The starting design is an 83-residue minibinder set against an EF-hand domain-containing protein from Mucoromycotina, or possibly one domain of it.

Target sequence: MYNNPQSAGGPPQHRSKGQPQVPPPGADLQLWGWFKAVDTDSSGVLTVDELQRALINGDWSPFNIETVRTMVNMFDSDNTGTIDFQEFTGLWKYIEDWKRCFQAFDLDGSGSIDRNEMTNALRSFGYNVSGQFVNTLIQKFDRFGHGNVTFDNFVQACVTVKTLTDSFRTFDTDNDGWIQINYGQFLDLVMRQHA

Starting binder: QLEEDLKKLGKIVKKIFFEGKELSKKEKKIFRRVKKKYGVEELRKLMIRAGKITGKGEKPRFSQEEVQVIVLKMQIMIKEDPQ

A model of the two together, with the target as the first chain:
């Protein structure tokens, strides 16, 4: 549940050297409030651990830390390992888009996505996926063995697909859909995903 | 002991990556045992070493789907907890 967009009772301003205590001009005030609440040391940036604490599944379990790390890497343009407020707004919008997508593909409202729903979701995102690929993807993220994934695992699965696709493109320099890689490159692909 | 585990990992790596084949139940059991013995972080280092011994500079050719399926299957094996 989100806070109200306007809060007259926001925390008193404290001036930190180099770190703003007021929202940037044009900022979404609700997101700014969340960023400040998560930024517990008032550094003006979020670590992976701080961001993980802000990402809670519907069952109150935390997101997998490796998925959070992957998301940080996606939005951490200067590779500092942290997320400033501008990067956070992009990351949060990205997560909200996935949440809407999860809900749209969870047709029976079960709170989980089966193989067919996953296939439809990935194809709607522009990924041409086979049945074998989707089955393997679900096998990776289906912790309970029921052939489906919860929102947390859905986000992990989609981030994994995006990361693998982006990584494949770095090797597919002629864009023909084929790569020639050595074992070291293969291990880099395998070890990028810690979830 | 370590040298034997590296040889077993090397055969597993050769089968999965260089031959593109599924592991047998026996080979999956060997992999799980090595993972349990050393833990995930040390397993990563052992796989790098085993692959350098086995790799010999070969560069197999993969489609996007082939490489992604193989990567996912290996990630499953590395992450898999004992039941």
């Amino acid at each position: 549940m989100y806070n109200n967009p306007q809060s007259a009772g926001g925390p008193p301003q404290h001036r930190s050297k180099g770190q703003p205590q007021v929202p940037p001009p044009g900022a979404d005030l609700q997101l700014w409030g969340w960023f400040k609440a998560v930024d517990t040391d008032s550094s003006g940036v979020l670590t992976v651990d701080e961001l993980q604490r802000a990402l809670i599944n519907g069952d109150w379990s935390p997101f997998n830390i490796e998925t959070v790390r992957t998301m940080v890497n996606m939005f951490d343009s200067d590779n500092t390992g942290t997320i400033d407020f501008q990067e956070f707004t992009g990351l949060w919008k990205y997560i909200e888009d996935w949440k809407r997508c999860f809900q749209a593909f969870d047709l029976d409202g079960s709170g989980s996505i089966d193989r067919n729903e996953m296939t439809n979701a990935l194809r709607s995102f522009g990924y041409n996926v086979s049945g074998q690929f989707v089955n393997t993807l679900i096998q990776k993220f289906d912790r309970f063995g029921h052939g489906n994934v919860t929102f947390d695992n859905f986000v992990q699965a989609c981030v994994t697909v995006k990361t693998l696709t982006d990584s494949f493109r770095t090797f597919d320099t002629d864009n023909d859909g084929w790569i020639q890689i050595n074992y070291g490159q293969f291990l880099d692909l395998v070890m990028r995903q810690h979830a | 002991q370590l040298e034997e585990d590296l040889k077993k990992l090397g055969k597993i790596v050769k089968k999965i990556f260089f031959e593109g084949k599924e592991l047998s139940k026996k080979e999956k059991k060997i992999f799980r045992r090595v993972k349990k013995k050393y833990g995930v972080e040390e397993l990563r280092k052992l796989m790098i070493r085993a692959g350098k011994i086995t790799g010999k500079g070969e560069k197999p050719r993969f489609s996007q789907e082939e490489v992604q399926v193989i990567v996912l299957k290996m990630q499953i094996m590395i992450k898999e907890d004992p039941q």

The binder's fourth helix lies along a largely hydrophobic surface that includes target F133, L164, F168, F186 and V190. Just before that helix, a loop and short strand, binder residues 59 to 63, run alongside target W178 to N182. The binder's first and third helices meet the target around Y183 and L187.

All structures and binding changes here are computed predictions, not experimental observations. Each mutant is built on the working design, the best so far, and compared with it.

## Mutant 1: V67L

V67L is predicted to stabilize the complex. In the fourth helix, valine touches target F168, I179 and I181. Leucine keeps those neighbors and also reaches target F186, so its extra length probably fills this hydrophobic pocket better. Although a few contacts elsewhere loosen, L67 enters the working design.

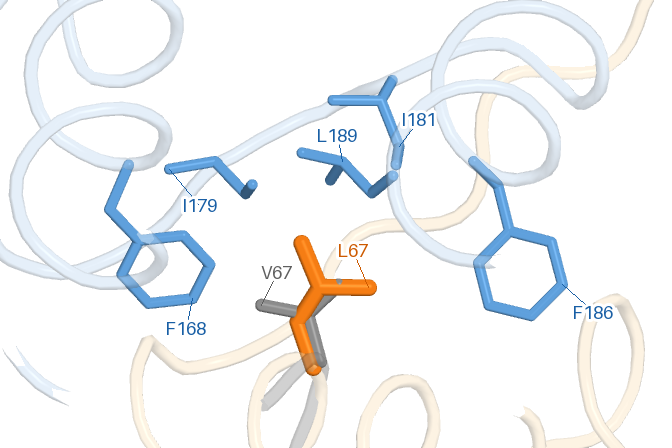
V67L beside target F168, I179, I181 and F186, with the old side chain gray, the new one orange and target residues blue. These views use one predicted model apiece and draw its polar contacts as dashes; the text counts only contacts that most of the models share.

## Mutant 2: S63Y and M74R

With S63Y and M74R, the mutant scores far below the working design. It has no reliable placement on the target, so only the old contacts offer clues: S63 rests on target W178, and M74 on target V190. Tyrosine may crowd the strand, or arginine may bring charge to a greasy surface. Neither is kept.

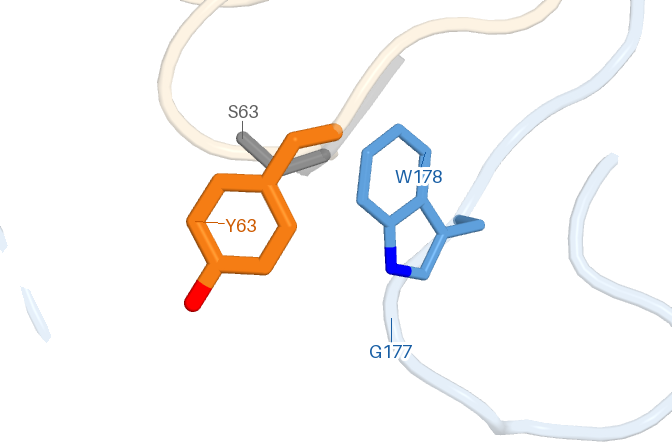
S63Y with target G177 and W178.

## Mutant 3: F62V and V69T

The F62V and V69T mutant is expected to be a much weaker binder. Valine 62 preserves the strand's backbone hydrogen bond to target I179. At 69, valine lies against target Q132 and F133, while the more polar threonine only grazes target F133 and T136. Binder M47 also loses hold of target Y183 and L187. Poorer packing may be responsible, but either swap could cause it.

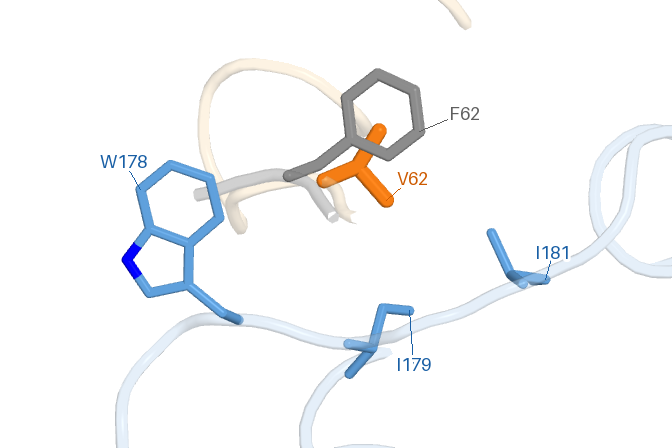
F62V with target W178, I179 and I181.

## Mutant 4: I78L and K79E

Combining I78L and K79E leaves the score essentially unchanged. Leucine touches target M191 just as isoleucine does. K79 has no steady partner in the working design, whereas glutamate forms a salt bridge with target K140. Water may compete for this pairing at the helix end, limiting its value. Neither swap is carried forward.

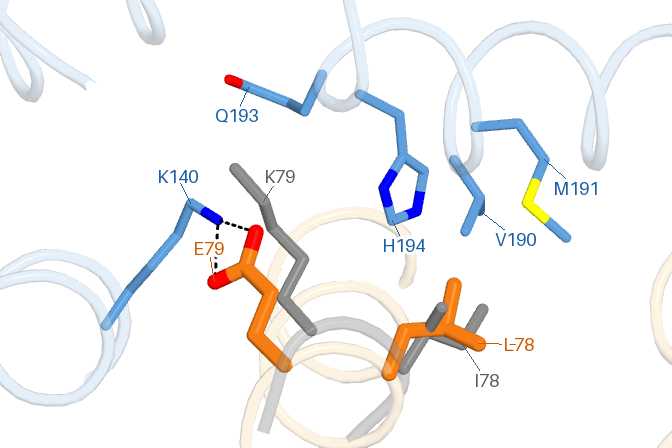
I78L and K79E with target K140, V190 and M191.

## Mutant 5: F62W

F62W scores about level with the working design. Both residues hydrogen-bond to target I179 through the backbone, and the larger ring finds no new target contact. The position seems to accept either aromatic, and F62 stays.

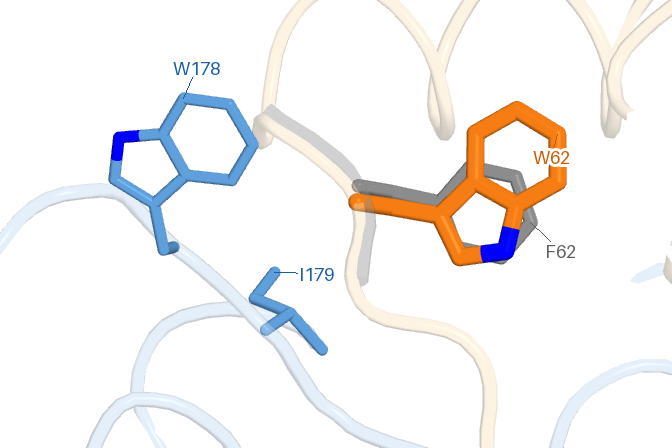
F62W with target W178 and I179.

## Mutant 6: S63P and L72V

Together, S63P and L72V are superior by the score. Proline sits on target W178 as serine does, and may stiffen the entry to the fourth helix. L72 touches target F133, T136, L137 and L164; the shorter valine keeps the first two, gives up the others and meets target K140. Binder K79 also gains a hydrogen bond to that lysine's backbone.

The helix may settle more comfortably with less bulk at 72, though the gain cannot be assigned to one swap. Both join L67 in the working design.

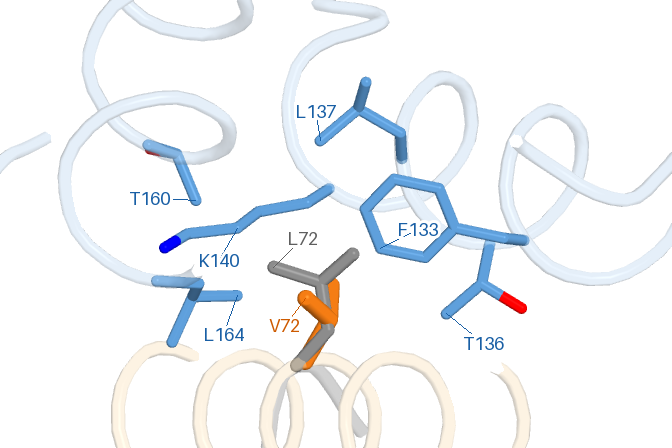
L72V with target F133, T136, L137, K140 and L164.

## Mutant 7: G51I and V72Y

G51I plus V72Y is predicted to destabilize the complex severely. No dependable binding pose emerges. G51, in the third helix, only brushes target Y183, while V72 nestles among target F133, T136 and K140. Both swaps add considerable bulk, and either might hold the binder away from the surface.

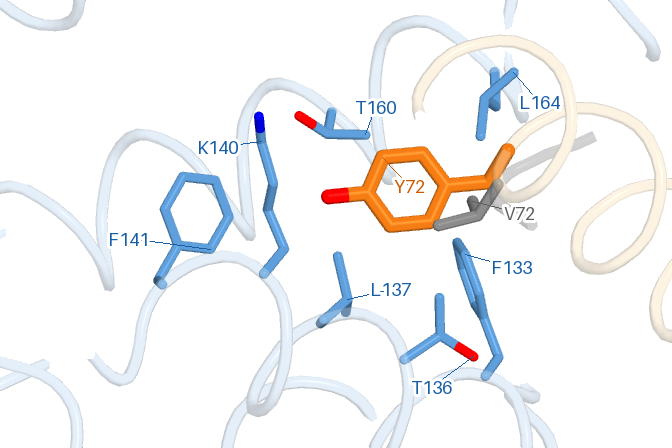
V72Y with target F133, T136, L137 and K140.

## Mutant 8: K59R and V69P

The pair K59R and V69P is far inferior by the score. In the loop, arginine retains the backbone hydrogen bond to target Q180 and the contact with target N182, but loses lysine's packing against target Q180 and I181. Proline 69 keeps target F133 and drops target Q132. Lacking a backbone NH, it could also distort the fourth helix, although the effects of the two swaps remain entangled.

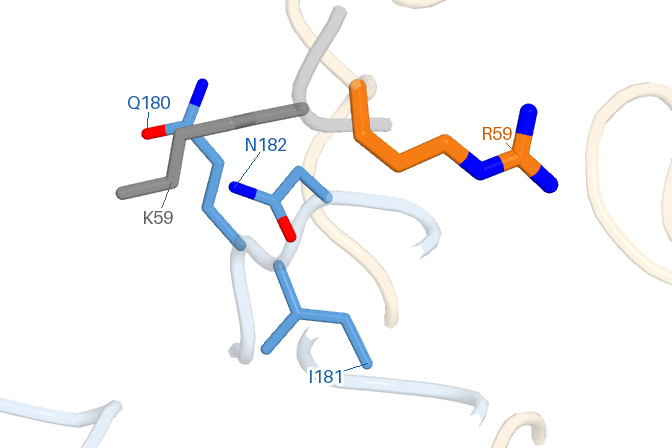
K59R with target Q180, I181 and N182.

## Mutant 9: F62V and Q64H

Pairing F62V with Q64H gives a mutant that scores well below the working design, by a large margin. Histidine keeps glutamine's contacts with target F168, I179 and G177 and adds a hydrogen bond to target D172. V62 still pairs with target I179, while binder K79 loses its bond to target K140.

These changes hardly explain so large a drop. F62V has now appeared in two poor mutants, hinting that an aromatic helps support the binder here, but it has not been tried alone.

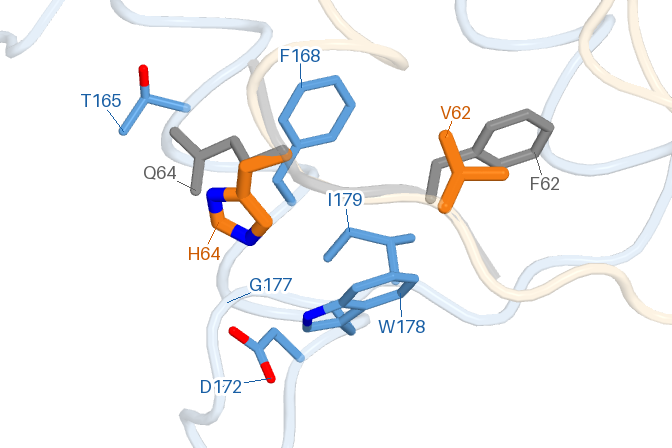
Q64H and F62V with target F168, D172, G177 and I179.

## Mutant 10: M74A

M74A is expected to be a weaker binder. Alanine still touches target V190, as methionine does, but binder L67 loses target F186 and binder V71 loses target V190. The long nonpolar side chain appears to help seat its neighbors along the helix, so M74 stays.

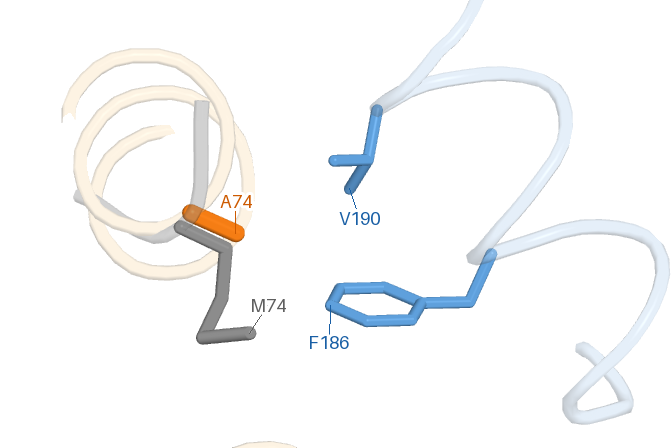
M74A with target F186 and V190.

## Mutant 11: F17L

On its own, F17L is predicted to destabilize the complex greatly. From the first helix, phenylalanine spans target I181, N182, Y183 and F186, whereas leucine reaches only the last two. Binder M47 also loses its backbone hydrogen bond to target Y183. Hydrophobicity alone seems insufficient here: the broad, flat ring probably matters.

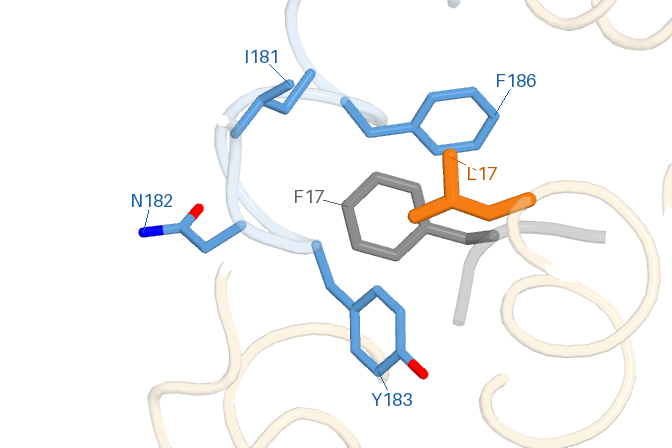
F17L with target I181, N182, Y183 and F186.

## Mutant 12: E58L and Q75T

E58L with Q75T scores far lower than the working design. Where this mutant would sit is uncertain. E58, in the loop, makes only glancing contact with target N182. Q75 is much more engaged, lying against target V190 and hydrogen-bonding to target K140 and the backbone of target L189. Threonine is probably too short to bridge them, though E58L may contribute too.

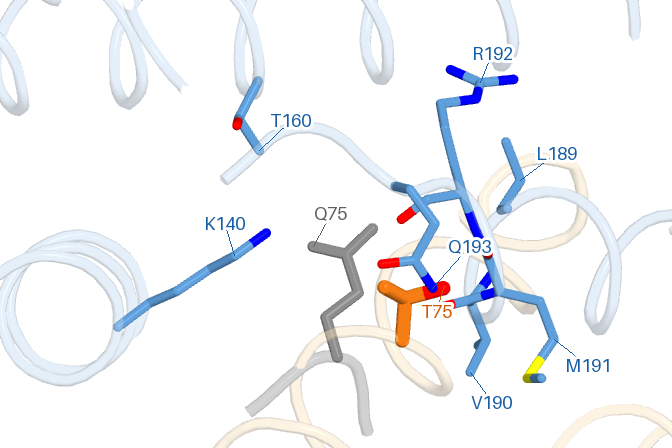
Q75T overlaid on the working design's pose, with target K140, L189 and V190.

## Mutant 13: K73R and M74G

A much weaker binder is expected from K73R and M74G. Again the complex has no trustworthy arrangement. K73 only skims target Q132 and T136, and arginine preserves its charge. Glycine removes the side chain that meets target V190 and tends to loosen helices. Given the alanine result, M74G is the likelier cause.

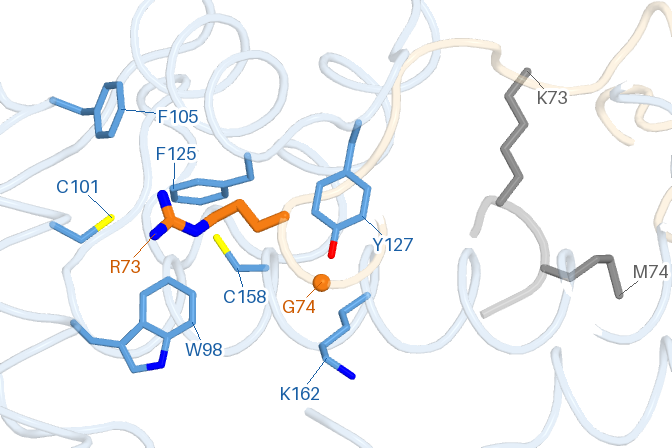
K73R and M74G overlaid on the working design's pose, with target W98, F105, F125 and Y127.

## Mutant 14: F18Y

F18Y is predicted to leave the complex about as stable as before. Phenylalanine rests against target Y183, while tyrosine makes lighter contact and gains no hydrogen bond to the target. This first-helix position seems forgiving of an added hydroxyl, but F18 is retained.

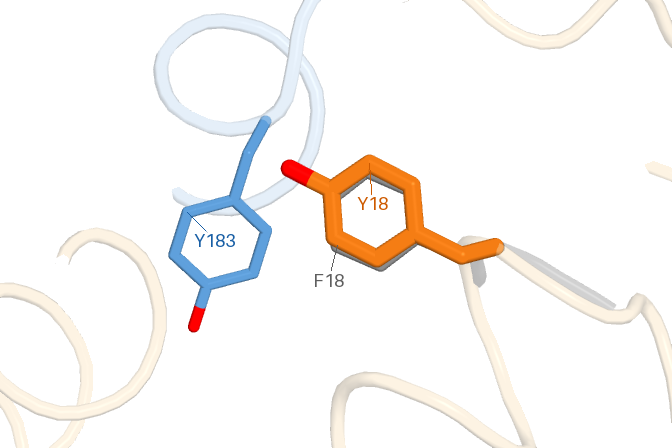
F18Y with target Y183.

## Mutant 15: K73F

By the score, K73F makes no real difference. Lysine brushes target Q132 and T136, and phenylalanine brushes only T136. With so little contact, trading a charge for a ring plausibly matters little. The working design keeps K73.

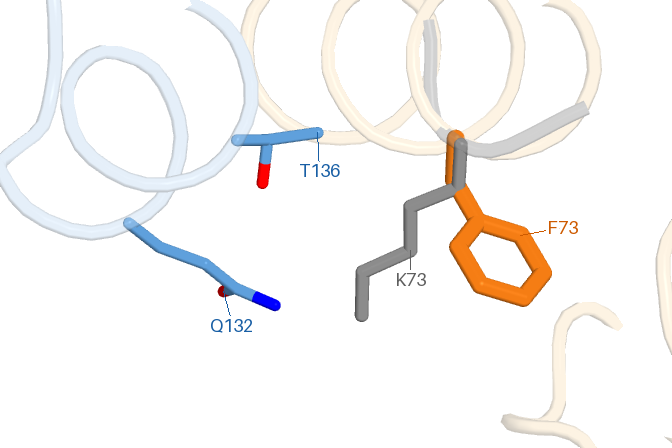
K73F with target Q132 and T136.

## Mutant 16: M47L

The M47L mutant is expected to bind about as well as the working design. In the third helix, leucine keeps the backbone hydrogen bond to target Y183 but loses methionine's contact with target L187. Binder M74 picks up target F186, perhaps compensating. The swap is not adopted.

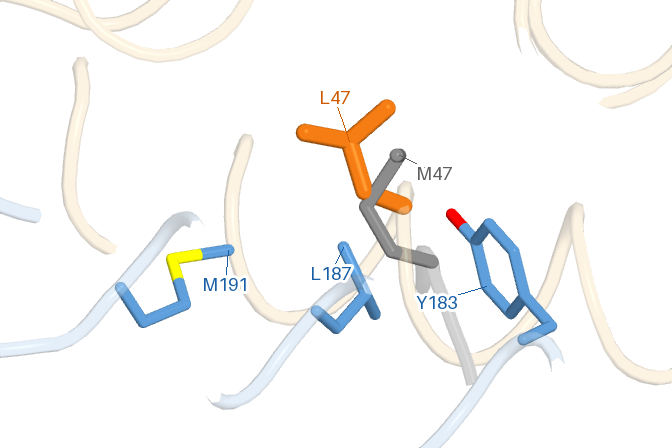
M47L with target Y183, L187 and M191.

## The final design and what the target wants

The best design overall is mutant 6, carrying S63P, V67L and L72V. It scores far above the start, and its interface is predicted with confidence.

Final binder: QLEEDLKKLGKIVKKIFFEGKELSKKEKKIFRRVKKKYGVEELRKLMIRAGKITGKGEKPRFPQEELQVIVVKMQIMIKEDPQ

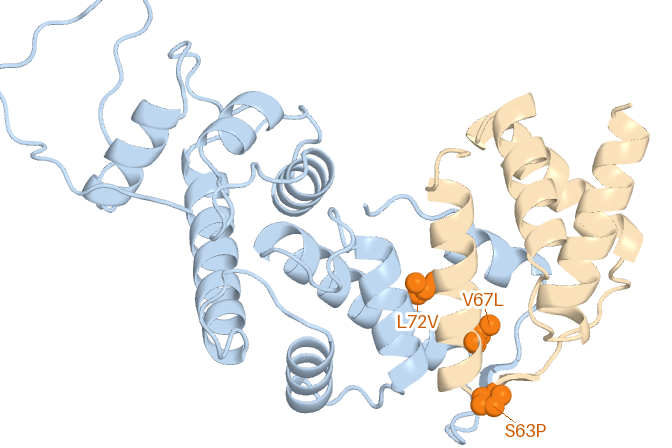
The whole final complex, with the target pale blue, the binder pale orange and side chains that differ from the start as orange spheres.

The predictions favor closely fitted nonpolar side chains at the heart of the interface. Single swaps give the clearest evidence: leucine at binder position 67 for the pocket of target F168, I179, I181 and F186; phenylalanine at 17 across target I181 to Y183 and F186; and methionine over alanine at 74, beside target V190.

Paired swaps suggest, less firmly, proline at 63 on target W178, valines at 69 and 72 against target F133, and an aromatic at 62 in the strand that pairs with target I179. They also support keeping K59 along target Q180 to N182, and a long polar side chain at 75 to reach target K140 and L189. Binder positions 18, 47, 73, 78 and 79 tolerate the swaps tried without benefiting.

The predictions argue against shrinking binder residues 17 or 74 and, more tentatively, against bulk at 51 or 72, charge at 74, and proline or glycine within the fourth helix. Against this target, a snug hydrophobic fit appears to count for more than an extra salt bridge or hydrogen bond.